Designing a nanobody against a DUF4176 protein

The target is a DUF4176 domain-containing protein from Bombilactobacillus thymidiniphilus.

Target sequence: MNDTILPIGSIVTLQQSTAVPVMIINRTPLYYEKDKCLGYVDYSSVLYPEGLDGDGQELYYFNQEDIADILFLGYRDAEELEFENNYDDIKATFKYPKLTIPVADSDTNPEN

Starting nanobody, numbered sequentially like the target: QVQLVESGGGLVQPGGSLRLSCVASGFTSSPYEDNWFRQAPGKEREFVAGVVGSRGRTYYADSVKGRFTVSRDDAKNTVYLQMNSLKPEDTGVYYCKRSRPGLSYALWGQGTQVTVSS

The predicted pose of the binder on its target:
């Protein structure tokens, strides 16, 4: 029912992964490929419980529709609720598109 | 250019062992989630084992825990599946799969046949 953006600190599993949980660390991150911004997604995350690993470069990017299960819902204070309530307006100010399809990287076949 | 190639399959008696290899070539980015799947005739492809992240966390299907070990050698760009105490129900085509969780699409290898014959 609710398609409200999840708070930072939420722990989820992803439909495309074999049930390895991730912890959300950002909303609306920009996704880059070789210094070119391709767009934004709803979340970036780290493996749980490892945290930020791989020289700070092991981030996992996904959208709301990619979530399989919510294992833990992060803390919400008044400032977080305000962000969530304004999320659609915040997205409307971006000059980059939302990435809603699998993003090809430099070592895979052509995009979608 | 990008490619996954499995090898090491064969015919083995119950209780025996095999070591599968999956050589990845043409890949330049990380991190990856590397998985082994298998498919028996007339059945759907099922998850067997996987490894993820720079620390190499491993995870296994319940049916293979304690018998199979997945590992990764980053220097050789190779993922291994050590299969011990093999049973006839382990028979099938074993595939390796490499993906970036989330928005990345996955790449599958061609498969290697494992037959455990009593």
């Amino acid at each position: 029912m609710n398609d409200t953006i999840l708070p930072i600190g939420s722990i989820v599993t992803l439909q495309q992964s074999t049930a390895v949980p991730v912890m959300i660390i950002n909303r609306t991150p920009l996704y880059y490929e070789k210094d070119k911004c391709l767009g934004y997604v709803d979340y970036s995350s780290v493996l749980y419980p490892e945290g930020l690993d791989g020289d700070g470069q092991e981030l996992y990017y996904f959208n709301q529709e990619d979530i399989a299960d919510i294992l833990f819902l992060g803390y919400r204070d008044a400032e977080e609720l305000e962000f969530e309530n304004n999320y659609d307006d915040i997205k409307a100010t971006f000059k980059y598109p939302k990435l809603t399809i699998p993003v090809a990287d430099s070592d895979t076949n052509p995009e979608n | 250019q990008v490619q996954l190639v499995e090898s090491g399959g064969g015919l083995v008696q119950p209780g025996g062992s095999l070591r599968l290899s999956c050589v990845a070539s043409g890949f330049t980015s990380s991190p990856y989630e590397d998985n082994w799947f298998r498919q028996a005739p007339g059945k759907e492809r099922e998850f067997v084992a996987g490894v993820v992240g720079s620390r190499g966390r491993t995870y296994y299907a319940d049916s293979v825990k304690g018998r199979f070990t997945v590992s990764r050698d980053d220097a050789k760009n190779t993922v291994y599946l050590q299969m011990n105490s093999l049973k006839p129900e382990d028979t099938g085509v074993y595939y390796c799969k490499r993906s970036r969780p989330g928005l990345s699409y996955a790449l599958w290898g061609q498969g290697t046949q494992v037959t455990v014959s009593s």

The structures here are computed rather than measured, so every effect on binding should be read as a prediction.

1. With the starting nanobody as the baseline, what follows from changing valine 52 to asparagine in CDR2 and arginine 100 to glutamate in CDR3? Prediction: The mutant greatly underperforms in silico. Baseline Val52 rests against target Val20 and Leu47, and Arg100 forms a salt bridge with target Asp105. The mutant cannot be placed reliably. A polar amide on a hydrophobic patch and a reversed charge near an acid are both plausible causes.

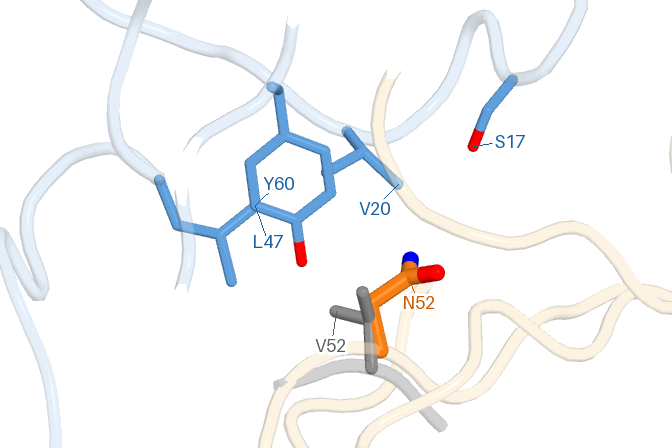
Valine 52 to asparagine near target Ser17, Val20, Leu47 and Tyr60, with the old side chain gray, the new one orange and target residues blue. Dashes in these pictures mark polar contacts in a single prediction; the text goes by what most predictions agree on, which may be fewer bonds.

2. What about arginine 55 to tyrosine in CDR2, together with arginine 100 to serine? Prediction: The pair is predicted to weaken binding. Baseline Arg55 lies against target Glu50 and forms a salt bridge with target Asp53, while Arg100 pairs with target Asp105. Neutral replacements cannot keep these bridges, and the mutant's pose is uncertain. Losing positive charge probably hurts on this acidic surface, though either replacement could be responsible.

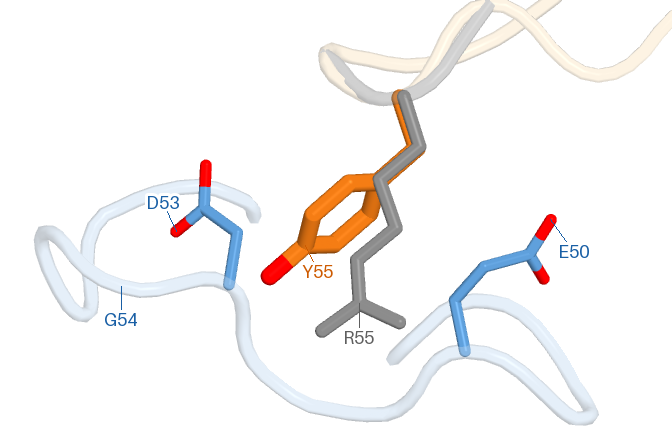
Arginine 55 to tyrosine beside target Glu50, Asp53 and Gly54.

3. How does arginine 57 to threonine, alone in CDR2, fare? Prediction: Predicted binding is sharply reduced. Baseline Arg57 donates a hydrogen bond to the backbone of target Tyr48 and forms a salt bridge with target Glu50. With threonine, no dependable pose emerges. This single replacement suggests that arginine's reach and charge anchor the loop.

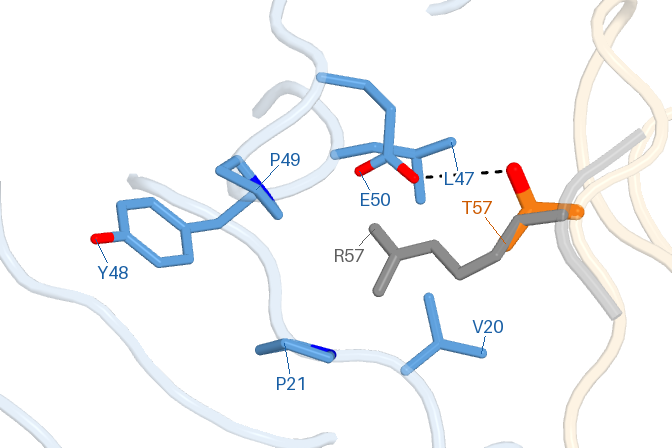
Arginine 57 to threonine near target Leu47, Tyr48, Pro49 and Glu50.

4. What happens with phenylalanine 27 to tyrosine in CDR1 and tyrosine 105 to methionine in CDR3? Prediction: Predicted binding is essentially unchanged, and the baseline stays. Binder Phe27 touches target Asp107, and binder Tyr105 touches target Ala104 and Asn109. In the mutant the pose shifts and neither new residue keeps a steady contact. These contacts with the target's C-terminal stretch therefore seem dispensable.

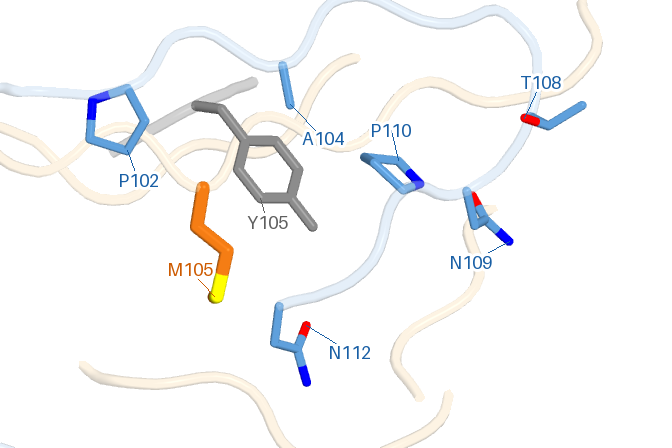
Tyrosine 105 to methionine near target Pro102, Ala104, Thr108 and Asn109.

5. What is the effect of tyrosine 32 to methionine in CDR1 with alanine 106 to isoleucine in CDR3? Prediction: This mutant outperforms the baseline in silico and takes its place. Binder Tyr32 only grazes target Asp107, whereas Met32, in a shifted pose, nestles among target Val20, Val22, Leu47 and Tyr60. Ile106 reaches target Gln16, where alanine has no lasting contact. Binder Phe37 also meets target Thr18, and Lys97 bonds to the target's Gln16 backbone, while Pro31 loses target Glu58 and Pro101 loses target Tyr60. Flexible, nonpolar methionine seems well suited to its hydrophobic patch, but the two replacements share the credit.

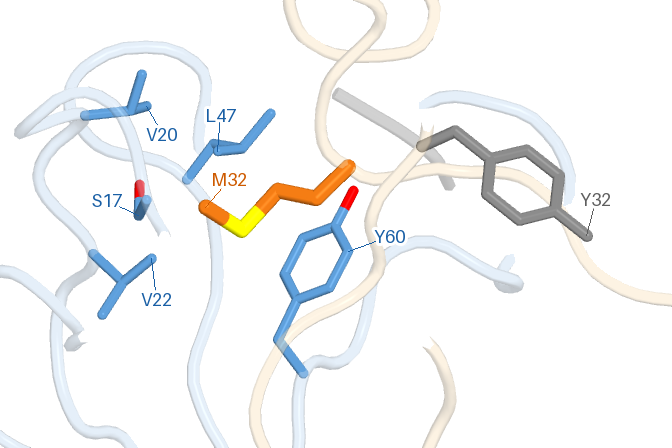
Tyrosine 32 to methionine among target Val20, Val22, Leu47 and Tyr60, with the old binder laid onto the new pose.

6. How does the new baseline respond to glutamate 33 to phenylalanine in CDR1? Prediction: Predicted binding is reduced. Glu33 hydrogen-bonds to target Ser17 and Thr18, including the Thr18 backbone. Phe33 gives up these bonds and leans on target Ser17, Val20, Leu47 and Tyr60. The pose shifts, and binder Met32 loses the last three of these. The ring apparently sacrifices polar contacts to compete for a patch that is already occupied.

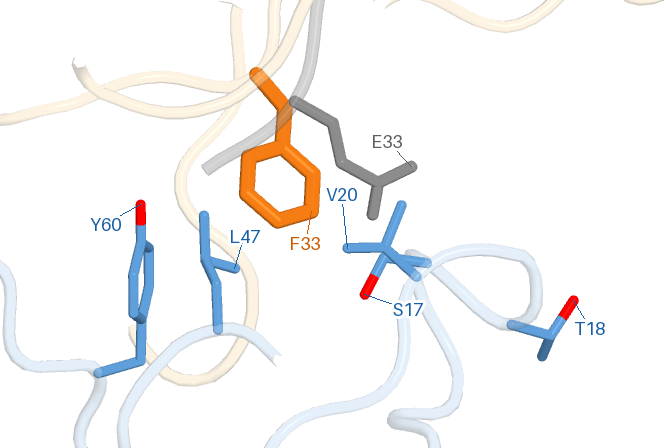
Glutamate 33 to phenylalanine near target Ser17, Thr18, Val20, Leu47 and Tyr60.

7. What comes of serine 54 to aspartate in CDR2 and isoleucine 106 to proline? Prediction: The mutant underperforms in silico. Ser54 hydrogen-bonds to target Glu58. Asp54 instead bonds with target Asp53 and Gly54 through backbone groups, but brings its negative charge close to that of Asp53. Pro106 keeps only a faint contact with target Gln16, and in the shifted pose binder Phe37, Arg55 and Leu103 each lose some packing. Charge repulsion and a poorer fit may both contribute.

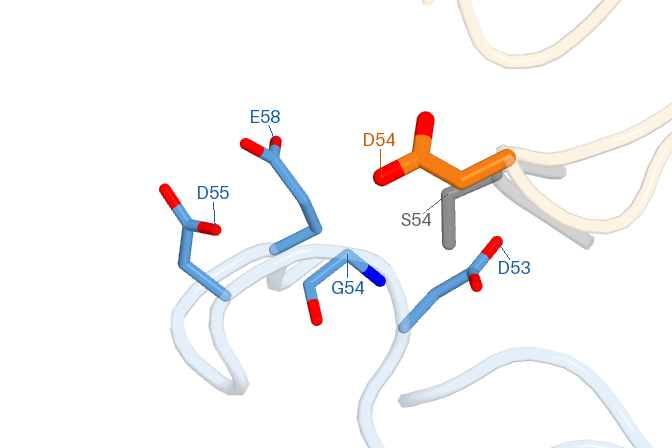
Serine 54 to aspartate beside target Asp53, Gly54, Asp55 and Glu58.

8. What does tyrosine 59 to arginine do in CDR2? Prediction: The replacement is predicted to strengthen binding, and the mutant becomes the baseline. Binder Tyr59 simply lies against target Val20. Arg59 keeps that contact, adds packing with target Thr18 and hydrogen-bonds to both its side chain and its backbone, although binder Glu33 loses its packing against target Ser17. Arginine probably suits this loop because its long stem covers nonpolar surface while its tip donates hydrogen bonds.

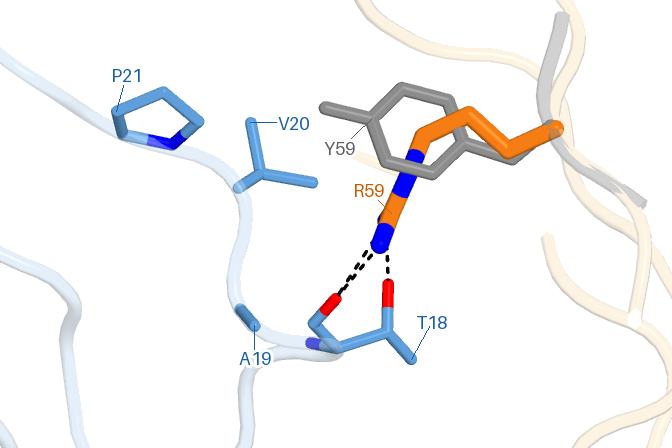
Tyrosine 59 to arginine beside target Thr18, Ala19, Val20 and Pro21.

9. How do serine 54 to alanine and arginine 57 to valine affect this baseline? Prediction: Binding is predicted to weaken greatly. The new side chains cannot reproduce the hydrogen bond from Ser54 to target Glu58, or the links from Arg57 to target Tyr48 and Glu50, and the mutant has no trustworthy placement. Given mutant 3, losing Arg57 may be enough to explain this, so the cost of alanine remains unknown.

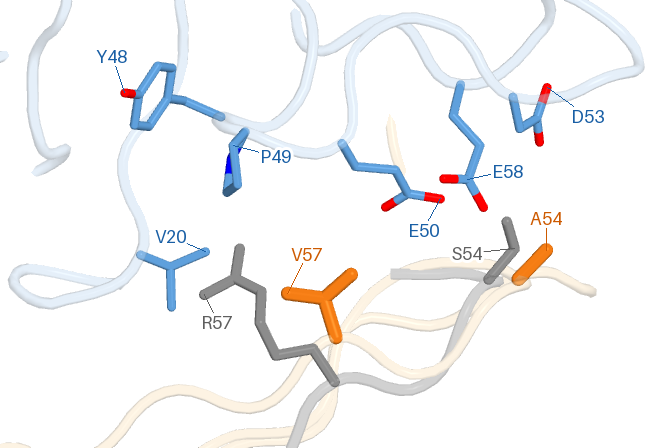
Arginine 57 to valine and serine 54 to alanine near target Tyr48, Glu50, Asp53 and Glu58.

10. What results from glycine 53 to arginine in CDR2 and glycine 102 to proline in CDR3? Prediction: The mutant underperforms in silico by a wide margin. Both glycines only skim the target. Arg53 likewise just brushes its neighbors, including target Asp53 and Glu58. Pro102 settles against target Phe62 and Ile101, but binder Leu103 loses target Val41 and its backbone hydrogen bond to target Tyr61. Proline may distort that backbone pairing, though arginine could also be costly.

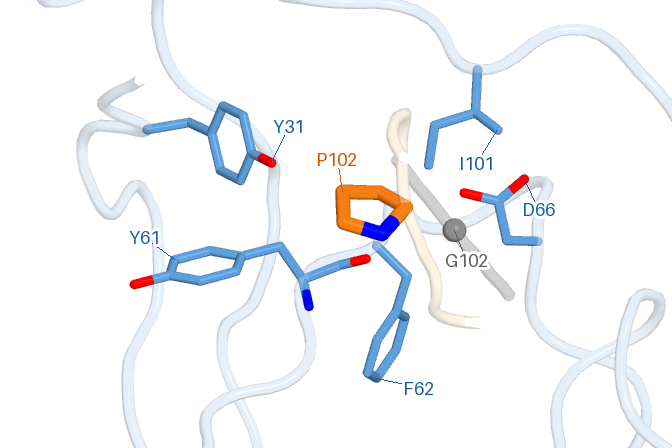
Glycine 102 to proline near target Tyr31, Tyr61, Phe62, Asp66 and Ile101.

11. And glycine 53 to serine on its own? Prediction: Predicted binding is greatly reduced. Binder Gly53 lightly touches target Leu47 and Glu58, whereas Ser53 gains a hydrogen bond to target Asp53. The contacts do not explain the loss. Perhaps the loop needs a backbone shape or close clearance that glycine allows, which would also fit mutant 10.

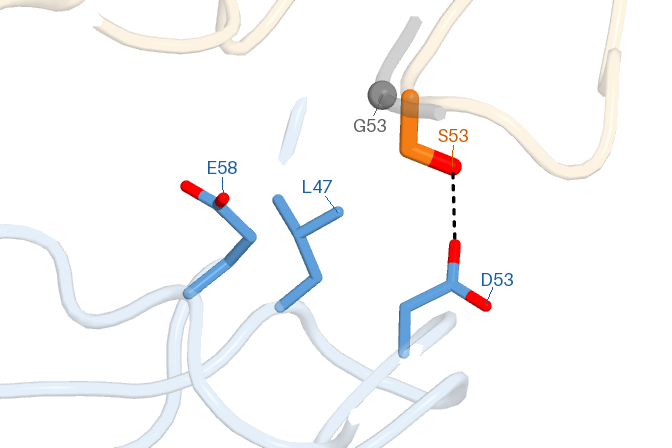
Glycine 53 to serine near target Leu47, Asp53 and Glu58.

12. What is expected of arginine 100 to threonine? Prediction: It is predicted to weaken binding. In the present baseline, Arg100 hydrogen-bonds to the backbone of target Leu59 and lies along target Tyr60. Thr100 makes no persistent contact. The pose shifts, and although binder Ser54 finds new hydrogen bonds, Met32 loses target Val20, Pro101 loses target Leu14 and Leu103 loses target Val41. A long, positive side chain seems useful here, consistent with mutants 1 and 2.

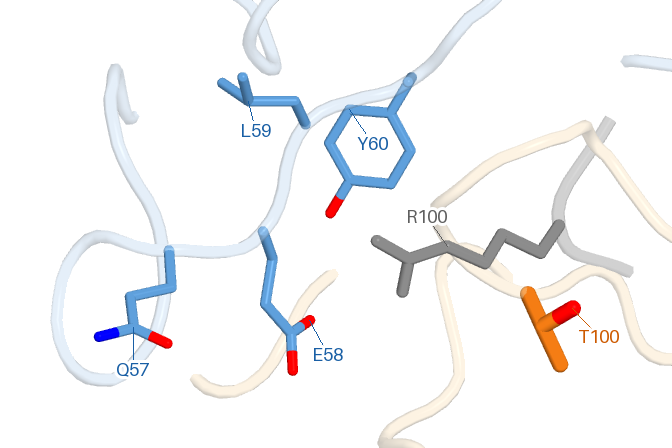
Arginine 100 to threonine near target Gln57, Glu58, Leu59 and Tyr60.

13. How do leucine 103 to isoleucine and tyrosine 105 to phenylalanine, both in CDR3, compare with the baseline? Prediction: Predicted binding is improved, and both replacements carry forward. Like leucine, Ile103 sits among target Tyr31, Val41, Tyr61 and Ile101 and pairs with the Tyr61 backbone, though it drops the contact with target Leu99. Neither residue at binder position 105 steadily touches the target. The contacts offer no clear reason for the gain. Isoleucine's branching may favor a strand-like backbone, but its effect cannot be separated from that of phenylalanine.

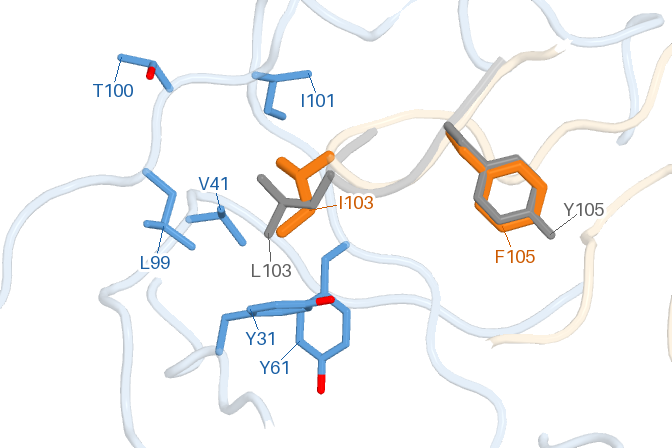
Leucine 103 to isoleucine and tyrosine 105 to phenylalanine, shown with target Tyr31, Val41, Tyr61, Leu99 and Ile101.

14. What follows from asparagine 35 to aspartate in CDR1 with arginine 57 to isoleucine? Prediction: In silico, the mutant underperforms severely. Baseline Asn35 has only a glancing contact with target Thr18, while Arg57 holds the target's Tyr48 backbone and Glu50. The mutant's pose is unresolved. As with threonine and valine, the likely problem is that isoleucine lacks arginine's charged tip, leaving the effect of aspartate unclear.

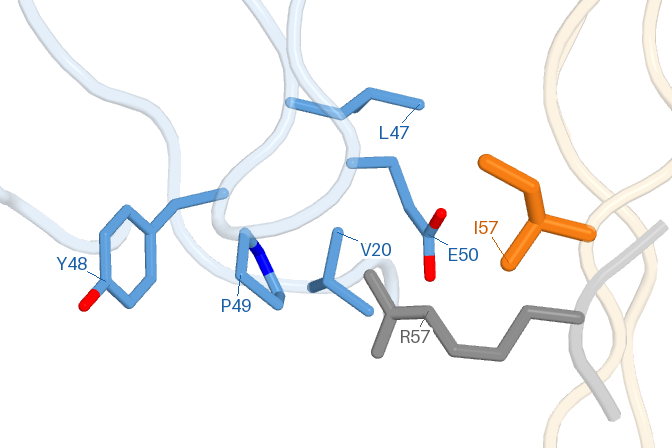
Arginine 57 to isoleucine near target Leu47, Tyr48, Pro49 and Glu50.

15. What about glutamate 33 to arginine, combined with proline 101 to serine in CDR3? Prediction: A large reduction in binding is predicted. Baseline Glu33 hydrogen-bonds to target Ser17 and Thr18, and Pro101 rests on target Leu14. The mutant cannot be positioned with confidence. Arginine cannot accept hydrogen bonds as glutamate does, and serine removes a rigid, nonpolar ring, so either could be at fault.

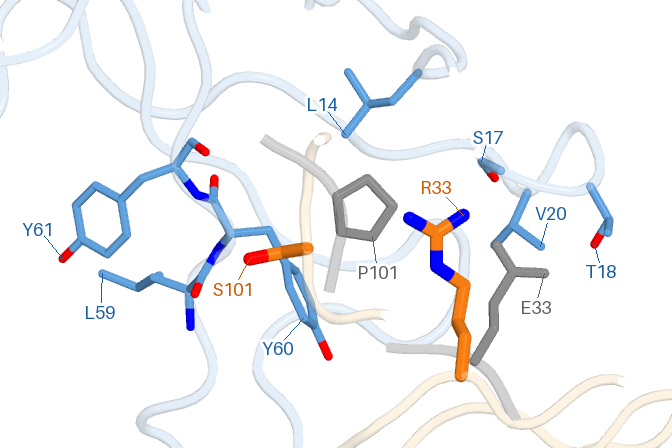
Glutamate 33 to arginine and proline 101 to serine near target Leu14, Ser17, Thr18 and Tyr60, with the mutant laid onto the earlier design's pose.

16. How does proline 101 to serine fare alongside glycine 102 to valine? Prediction: The mutant strongly underperforms in silico. Ser101 trades proline's contact with target Leu14 for hydrogen bonds to target Tyr31 and the Tyr61 backbone. Val102 presses against target Tyr31, where glycine has only light contacts nearby. The pose shifts, binder Arg100 loses target Leu59 and Tyr60, and binder Ser30 loses its bond to target Glu58. The proline-glycine pair may set the shape of CDR3, although neither residue is tested alone.

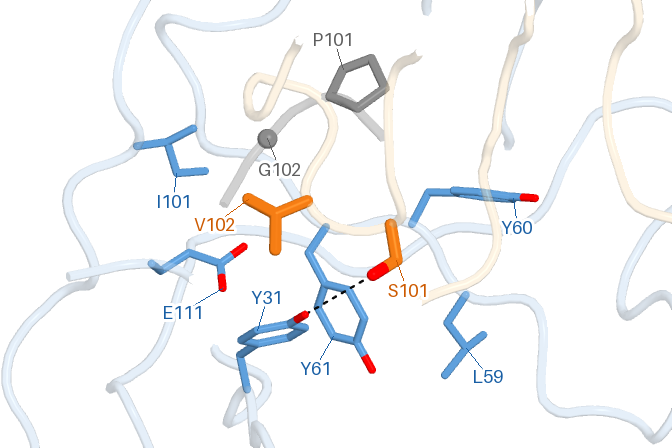
Proline 101 to serine and glycine 102 to valine near target Tyr31, Leu59, Tyr60 and Tyr61, with the old binder laid onto the new pose.

The best design overall is mutant 13, which greatly outperforms the starting nanobody in silico and has a confidently modeled interface. It carries Met32, Arg59, Ile103, Phe105 and Ile106.

Final sequence: QVQLVESGGGLVQPGGSLRLSCVASGFTSSPMEDNWFRQAPGKEREFVAGVVGSRGRTRYADSVKGRFTVSRDDAKNTVYLQMNSLKPEDTGVYYCKRSRPGISFILWGQGTQVTVSS

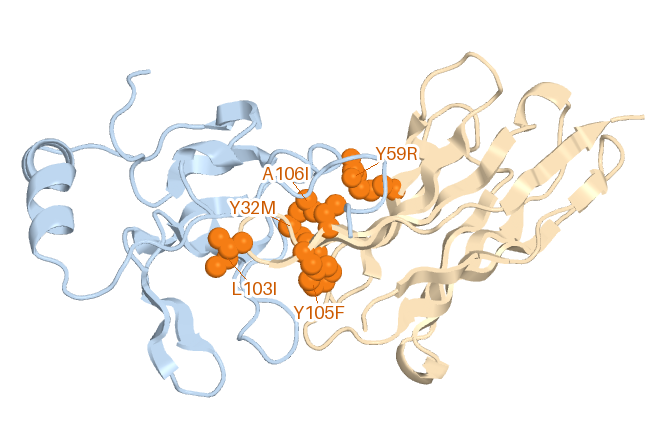
The whole final complex, with the target pale blue, the binder pale orange and the side chains that differ from the start as orange spheres.

The predictions favor a binder that combines nonpolar packing with well-placed polar anchors. In the best model, binder Met32 and Val52 cover the hydrophobic patch around target Val20 and Leu47. Ile103 fits among target Tyr31, Val41, Tyr61 and Ile101 while pairing with the Tyr61 backbone, and Ile106 reaches target Gln16.

Single replacements give the clearest guidance. They favor arginine at binder position 57 for target Tyr48 and Glu50, at 59 for target Thr18, and at 100 for target Glu58, Leu59 and Tyr60. They also favor keeping binder Glu33 to hydrogen-bond with target Ser17 and Thr18, and Gly53 in CDR2. The predictions argue against shortening the arginines at 57 and 100, putting a bulky residue at 33 or adding a side chain at 53. On the weaker evidence of paired replacements, they also discourage acidic residues facing the target's acids and changes to binder Pro101 and Gly102.